Researcher: The target is a bacterial BrnT family toxin.

Target sequence: MPDVNHILNEILFEWDSRKATTNLRKHGVRLELACEVFFDPFLYVVDEHEYVADELREKVIGLTRDWQLIFVVYVMREDRIRLVSAREATAAERMLYENQ

Starting nanobody: EVQLLESGGGEVQPGGSLRLSCAASGFLFSSYVMSWYRQAPGKQREWVSTISSGGRTYYAESVKGRFTISRDNAKNTLYLQMSSLRAEDTAVYYCAAGNIVSILSPKGSADDVLYWGQGTLVTVKP

A model of the two together, with the target as the first chain:
Amino acid sequence: MPDVNHILNEILFEWDSRKATTNLRKHGVRLELACEVFFDPFLYVVDEHEYVADELREKVIGLTRDWQLIFVVYVMREDRIRLVSAREATAAERMLYENQ
Amino acid sequence: EVQLLESGGGEVQPGGSLRLSCAASGFLFSSYVMSWYRQAPGKQREWVSTISSGGRTYYAESVKGRFTISRDNAKNTLYLQMSSLRAEDTAVYYCAAGNIVSILSPKGSADDVLYWGQGTLVTVKP
Repeated sequence: MPDVNHILNEILFEWDSRKATTNLRKHGVRLELACEVFFDPFLYVVDEHEYVADELREKVIGLTRDWQLIFVVYVMREDRIRLVSAREATAAERMLYENQ
Repeated sequence: EVQLLESGGGEVQPGGSLRLSCAASGFLFSSYVMSWYRQAPGKQREWVSTISSGGRTYYAESVKGRFTISRDNAKNTLYLQMSSLRAEDTAVYYCAAGNIVSILSPKGSADDVLYWGQGTLVTVKP
């Protein structure tokens, strides 16, 4: 499957192109937009770890430049961040972010 | 108020071991990338080791195999286990906190550090 590479603020992000299409259809969120949350100074790391295919999936909640609160699932690679999925935060997740 | 308080420094003979601790308060410790830096007299502060919020570890080449970074999120504490210590490891060691992308910046860049501790002195006798 072809990977997409995307650079934002000198950080390399990547994702599977077919998963990005599915994510946009299911959640209405472009993965390019989701990259922005990693530069939110109040980025909230969800303390729930998940291994899938021997990769540690990590989860964050953060704001885009346009003030959308996004829940992002990612894998940290040696020199990049691989996005798995992204969606708008739920009301409960917003409370976690706001009450941190 | 954010606080990072290092402890565990002291004098040790070459080849010896020390364990440094950093007690954190005033922020959500589990959401931060944590690092150790050190500064020898008359030198610039240099990066030693980093541990991500999810537990991935990174080391400067000069300390690989001798130092082990770890964290206990339940105790809000960062650790550095130092072994096979050498005279060139003599320095003030600083605990540092940064956000998640700081791991991907050029390693050793202090510009991404949001909070610094006060430091603890490690002296390895010649």

Modeller: All structures and effects on binding here are computed predictions, not measurements.

Researcher: Numbering each chain sequentially, what does Ser31Val do in the nanobody's CDR1 loop?

Modeller: Predicted binding is weaker. Valine replaces a small hydroxyl-bearing side chain with a branched hydrophobic one, but neither this variant nor the start has a reliable placement on the target, so contacts cannot explain the difference.

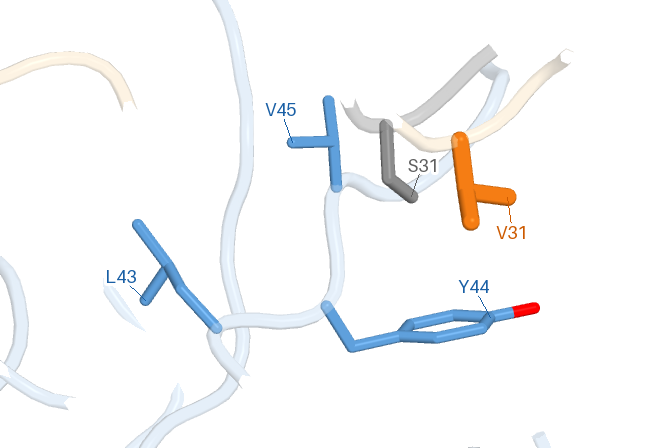
Ser31Val near target Leu43, Tyr44 and Val45, with the old side chain gray, the new one orange and target residues blue. The close-ups each come from a single predicted structure, whose polar contacts are dashed; the text follows the consensus of the predictions, so the two can differ.

Researcher: What about Ser31Asn, which keeps that position polar?

Modeller: Predicted binding is essentially unchanged. The binding geometry is uncertain with either side chain, and serine stays.

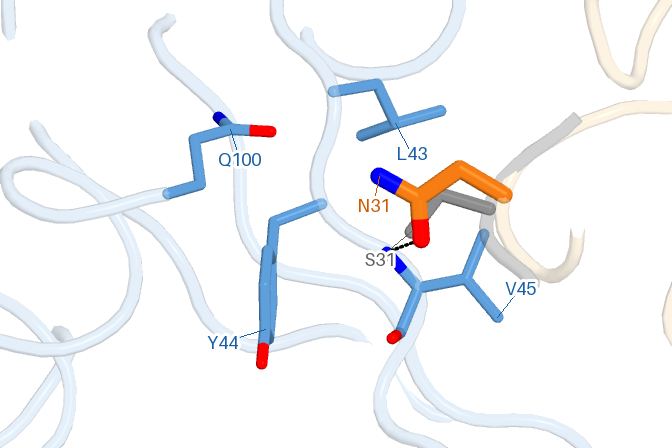
Ser31Asn beside target Leu43, Tyr44, Val45 and Gln100.

Researcher: And Ile100Pro, in CDR3?

Modeller: It is predicted to diminish binding. Proline restricts the backbone and removes its amide hydrogen, which may distort the loop, though there are no dependable contacts to compare.

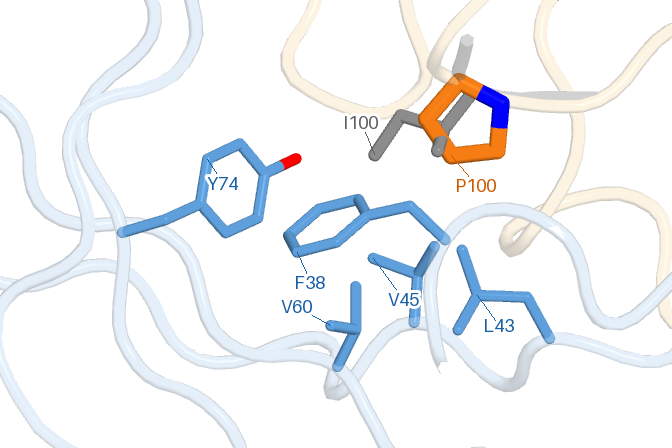
Ile100Pro near target Phe38, Leu43 and Tyr74.

Researcher: How does Arg56Trp fare in CDR2?

Modeller: The predicted effect is negative. A flexible, positively charged side chain becomes a bulky aromatic one, but with neither design convincingly docked, the cause is unclear.

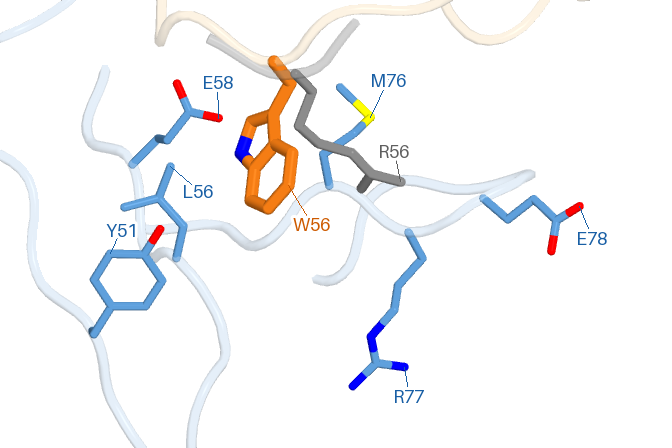
Arg56Trp with target Tyr51, Met76, Arg77 and Glu78.

Researcher: What if the mutation is Arg56Lys?

Modeller: That is predicted to be harmless, with no real gain. Lysine preserves the charge, the placement remains unresolved, and the starting nanobody is still the best design so far.

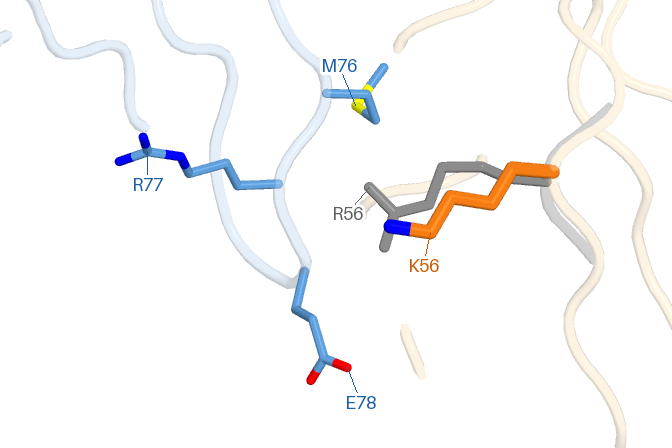
Arg56Lys beside target Met76, Arg77 and Glu78.

Researcher: Back in CDR1, what does Ser31Met do?

Modeller: It weakens predicted binding. Methionine is longer than serine and lacks its hydroxyl, but neither residue can be assigned partners on the target.

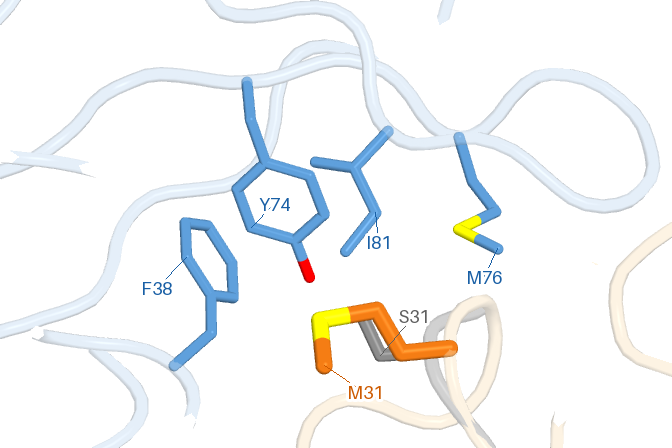
Ser31Met near target Phe38, Tyr74 and Met76, with the old binder overlaid on the new pose.

Researcher: And an aromatic ring there, with Ser31Tyr?

Modeller: This mutation is predicted to be harmful. Tyrosine carries its hydroxyl on a much larger side chain, though the docking is too uncertain to blame its size.

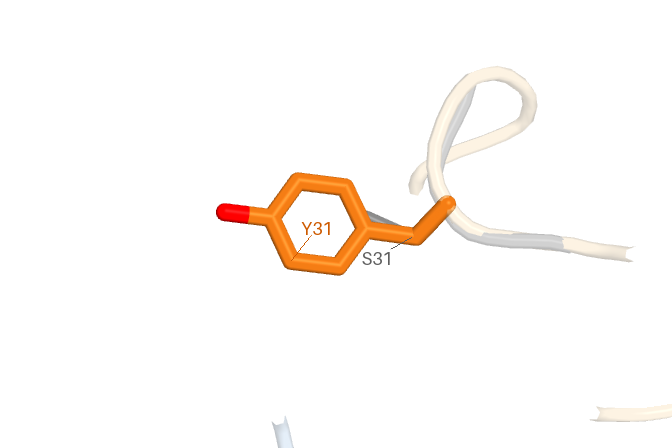
Ser31Tyr, with the old binder overlaid on the new pose and no target residue close enough to draw.

Researcher: What happens next door with Tyr32Lys?

Modeller: Predicted binding is far stronger, making this the best design so far. The nanobody now adopts a well-defined pose, in which its Lys32 hydrogen-bonds to the backbone of Pro41 in a target loop. A flexible, positively charged donor may reach that carbonyl more readily than tyrosine can.

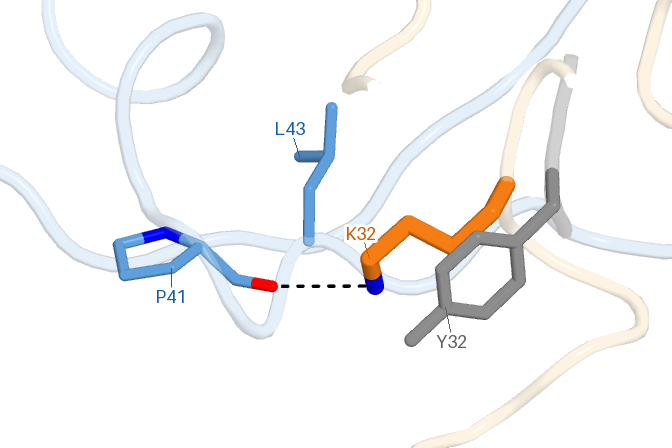
Tyr32Lys beside target Pro41 and Leu43.

Researcher: With Lys32 carried forward, what does Asn99Ala do in CDR3?

Modeller: It is predicted to diminish binding sharply. The binder's Asn99 hydrogen-bonds to the backbone of target Asp40, whereas alanine makes no lasting contact. The bond from Lys32 to target Pro41 also disappears, suggesting that asparagine's amide helps hold both binder loops against this stretch.

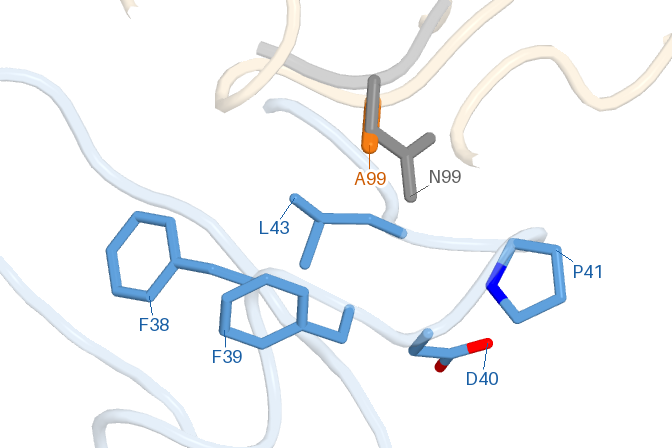
Asn99Ala near target Phe39, Asp40 and Pro41.

Researcher: How does Lys32Arg compare?

Modeller: The predicted effect is positive, and this becomes the best design so far. Arg32 hydrogen-bonds to the target backbone at Leu43 instead of Pro41, while the binder's Ile103 loses contact with target Met76. Arginine's longer reach and broad guanidinium group may suit this loop better.

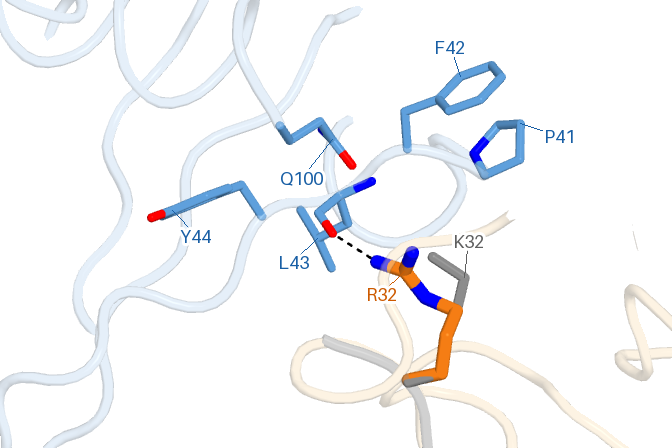
Lys32Arg alongside target Pro41, Phe42 and Leu43.

Researcher: What does Ser31Met do now that Arg32 is present?

Modeller: Predicted binding is much weaker. Ser31 rests against Val45 in a target strand and hydrogen-bonds to its backbone. With methionine, the nanobody no longer docks reliably, perhaps because so close an approach leaves little room for a long side chain.

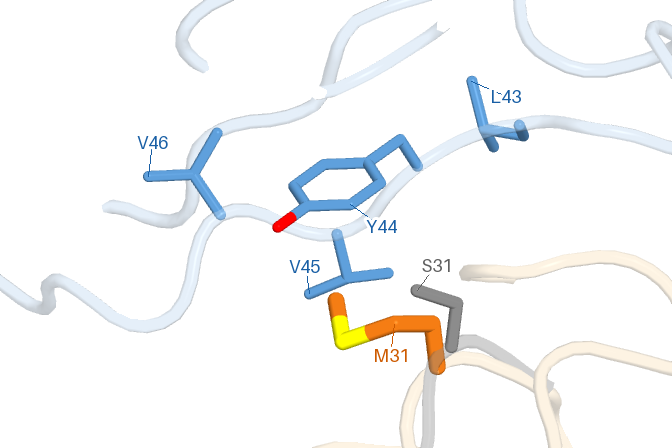
Ser31Met overlaid on the earlier design's pose, near target Leu43, Tyr44 and Val45.

Researcher: And Ile100Leu, exchanging one isomer for another?

Modeller: The predicted effect is strongly negative. The binder's Ile100 nestles against target Phe38, Leu43, Tyr74 and Met76, and leucine keeps all but Leu43. Meanwhile Arg32 gains a backbone hydrogen bond to target Pro41 and contact with Phe42. These changes hardly explain so large a drop, though moving the side chain's branch outward may spoil the fit.

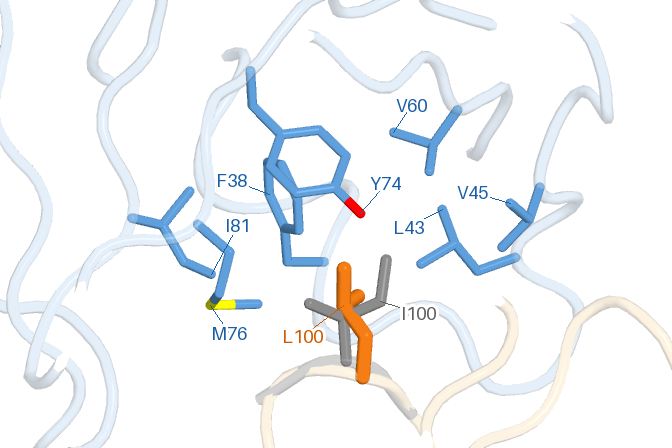
Ile100Leu among target Phe38, Leu43, Tyr74 and Met76.

Researcher: What about the neighbouring CDR3 mutation Val101Asp?

Modeller: It is predicted to be very harmful. Val101 lies against target Ile11, Phe38 and Phe39, and with aspartate the complex loses its clear arrangement. Burying a negative charge on that hydrophobic surface probably means shedding water without gaining a polar partner.

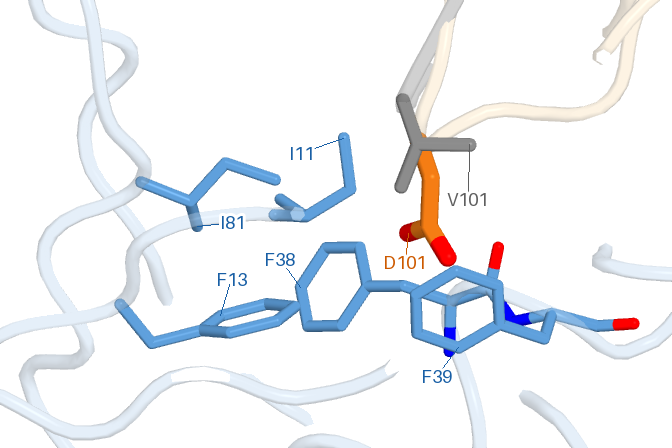
Val101Asp overlaid on the earlier design's pose, near target Ile11, Phe38 and Phe39.

Researcher: How does Ser53Gly fare in CDR2?

Modeller: Predicted binding is weaker. Ser53 touches target Val45, while glycine has no persistent contact. Arg32 picks up a hydrogen bond to the backbone of target Pro41, but that apparently does not offset the lost packing or glycine's added flexibility.

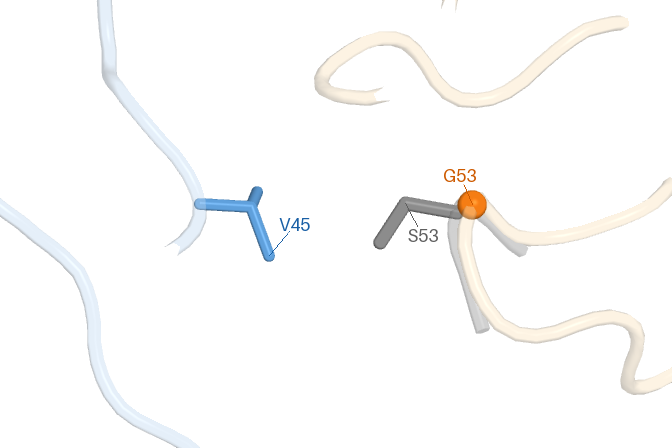
Ser53Gly next to target Val45.

Researcher: What is the effect of Arg32Asn?

Modeller: It is predicted to diminish binding greatly. The bond to the backbone of target Leu43 goes, and asparagine finds no stable partner. The binder's Asn99 also loses its bond to target Asp40. A shorter, neutral side chain seems unable to secure this loop.

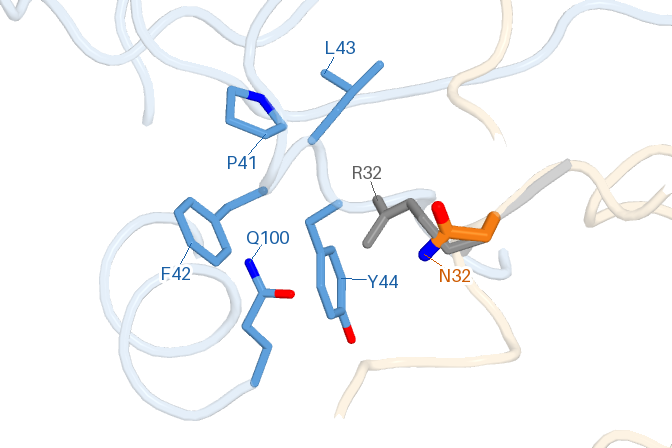
Arg32Asn with target Pro41, Phe42 and Leu43.

Researcher: And Ser31Tyr in the design carrying Arg32?

Modeller: Predicted binding is far weaker. Where serine fits against target Val45 and bonds to its backbone, tyrosine leaves the whole pose in doubt. As with methionine, crowding is a plausible cause.

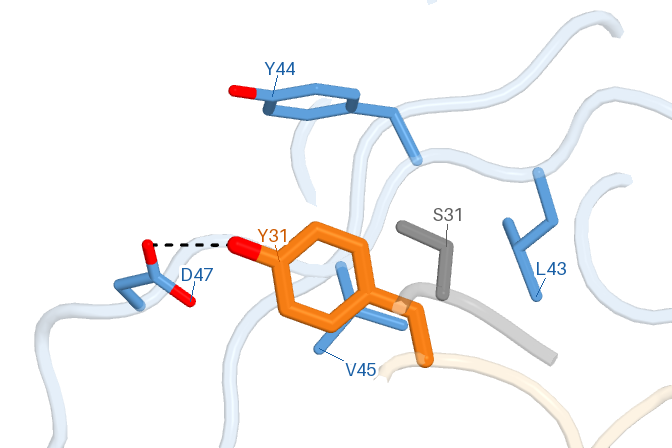
Ser31Tyr near target Tyr44, Val45 and Asp47.

Researcher: What does Ile100Val do?

Modeller: It is predicted to boost binding, so Val100 joins Arg32 in the best design so far. Valine keeps the contacts with target Phe38, Tyr74 and Met76 but gives up Leu43. Leucine loses that contact too, so it cannot explain their opposite outcomes. Valine retains isoleucine's branch at the beta carbon, next to the backbone, and may offer a suitable shape with less bulk.

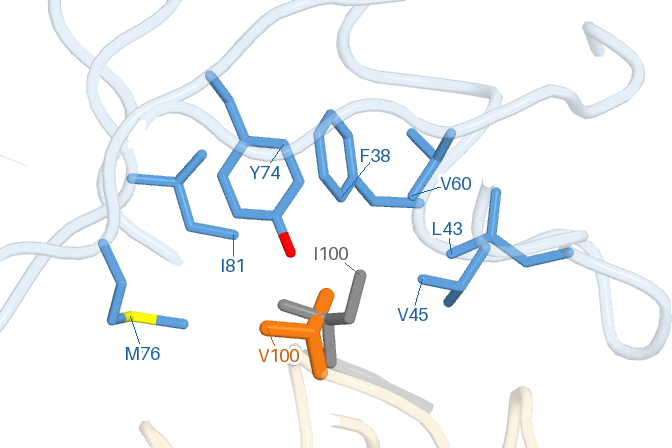
Ile100Val among target Phe38, Leu43, Tyr74 and Met76.

Researcher: How about Leu28Trp in CDR1?

Modeller: The predicted effect is negative. Both side chains lean on target Tyr44 and Gln100, so the larger ring gains no new partner, and the contacts leave the decline unexplained.

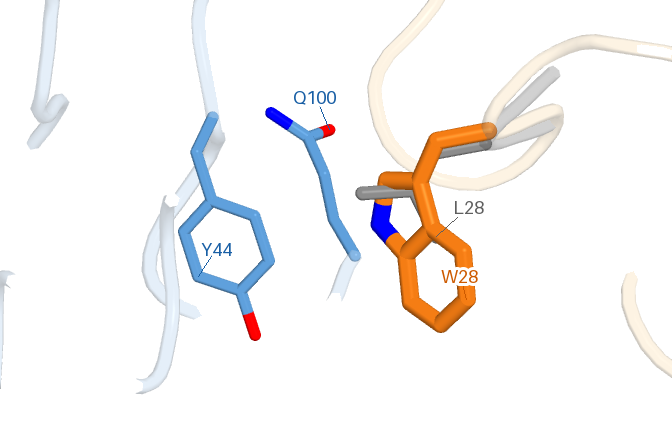
Leu28Trp beside target Tyr44 and Gln100.

Researcher: And Val100Thr in the binder's CDR3?

Modeller: It is predicted to be severely harmful. Valine's packing against target Phe38, Tyr74 and Met76 gives way to an uncertain placement. Threonine has nearly the same shape but swaps a methyl for a hydroxyl, which suggests that this site needs nonpolar character as well as fit.

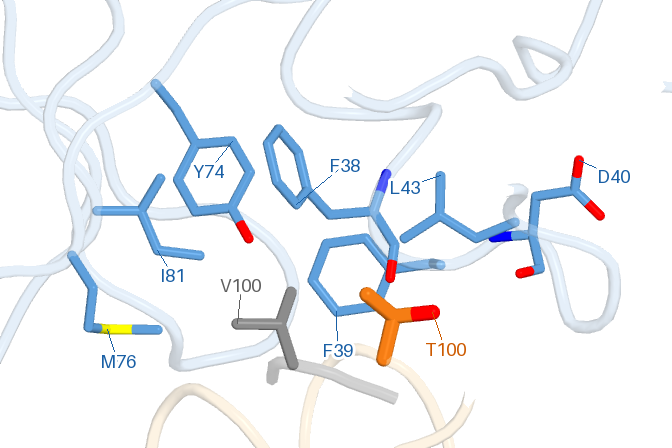
Val100Thr overlaid on the earlier design's pose, near target Phe38, Tyr74 and Met76.

Researcher: Which design comes out best overall?

Modeller: The one carrying Tyr32Arg/Ile100Val relative to the start. Its predicted binding is far stronger, and its interface is modelled with confidence.

Final sequence: EVQLLESGGGEVQPGGSLRLSCAASGFLFSSRVMSWYRQAPGKQREWVSTISSGGRTYYAESVKGRFTISRDNAKNTLYLQMSSLRAEDTAVYYCAAGNVVSILSPKGSADDVLYWGQGTLVTVKP

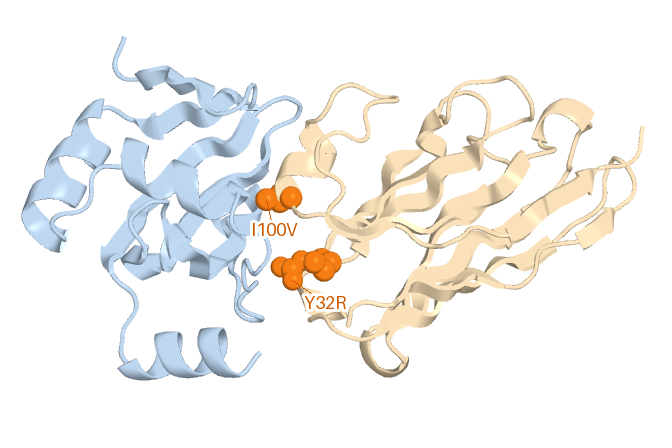
The whole final complex, with the target pale blue, the binder pale orange and the side chains of Arg32 and Val100 as orange spheres.

Researcher: What does this target want from a binder?

Modeller: The predictions favor hydrogen bonds to the target backbone between Asp40 and Val45, alongside hydrophobic packing. The binder's Asn99 bonds to target Asp40, Arg32 to Leu43, and Ser31 to Val45. That points to an amide at position 99, a long, positively charged donor at 32, preferably arginine, and a small polar residue at 31.

For packing, they favor compact, beta-branched, nonpolar side chains in CDR3: Val100 against target Phe38, Tyr74 and Met76, and Val101 against target Ile11, Phe38 and Phe39. The binder's Leu28 covers target Tyr44 and Gln100. Its Leu104 meets a target patch including Ile11, Met76 and Ile81, and its Leu114 touches target Pro41, although no variant tests either position.

In the binder, the predictions argue against bulk at 31, tryptophan at 28, shorter side chains at 32 or 99, glycine at 53, leucine, proline or threonine at 100, and a negative charge at 101.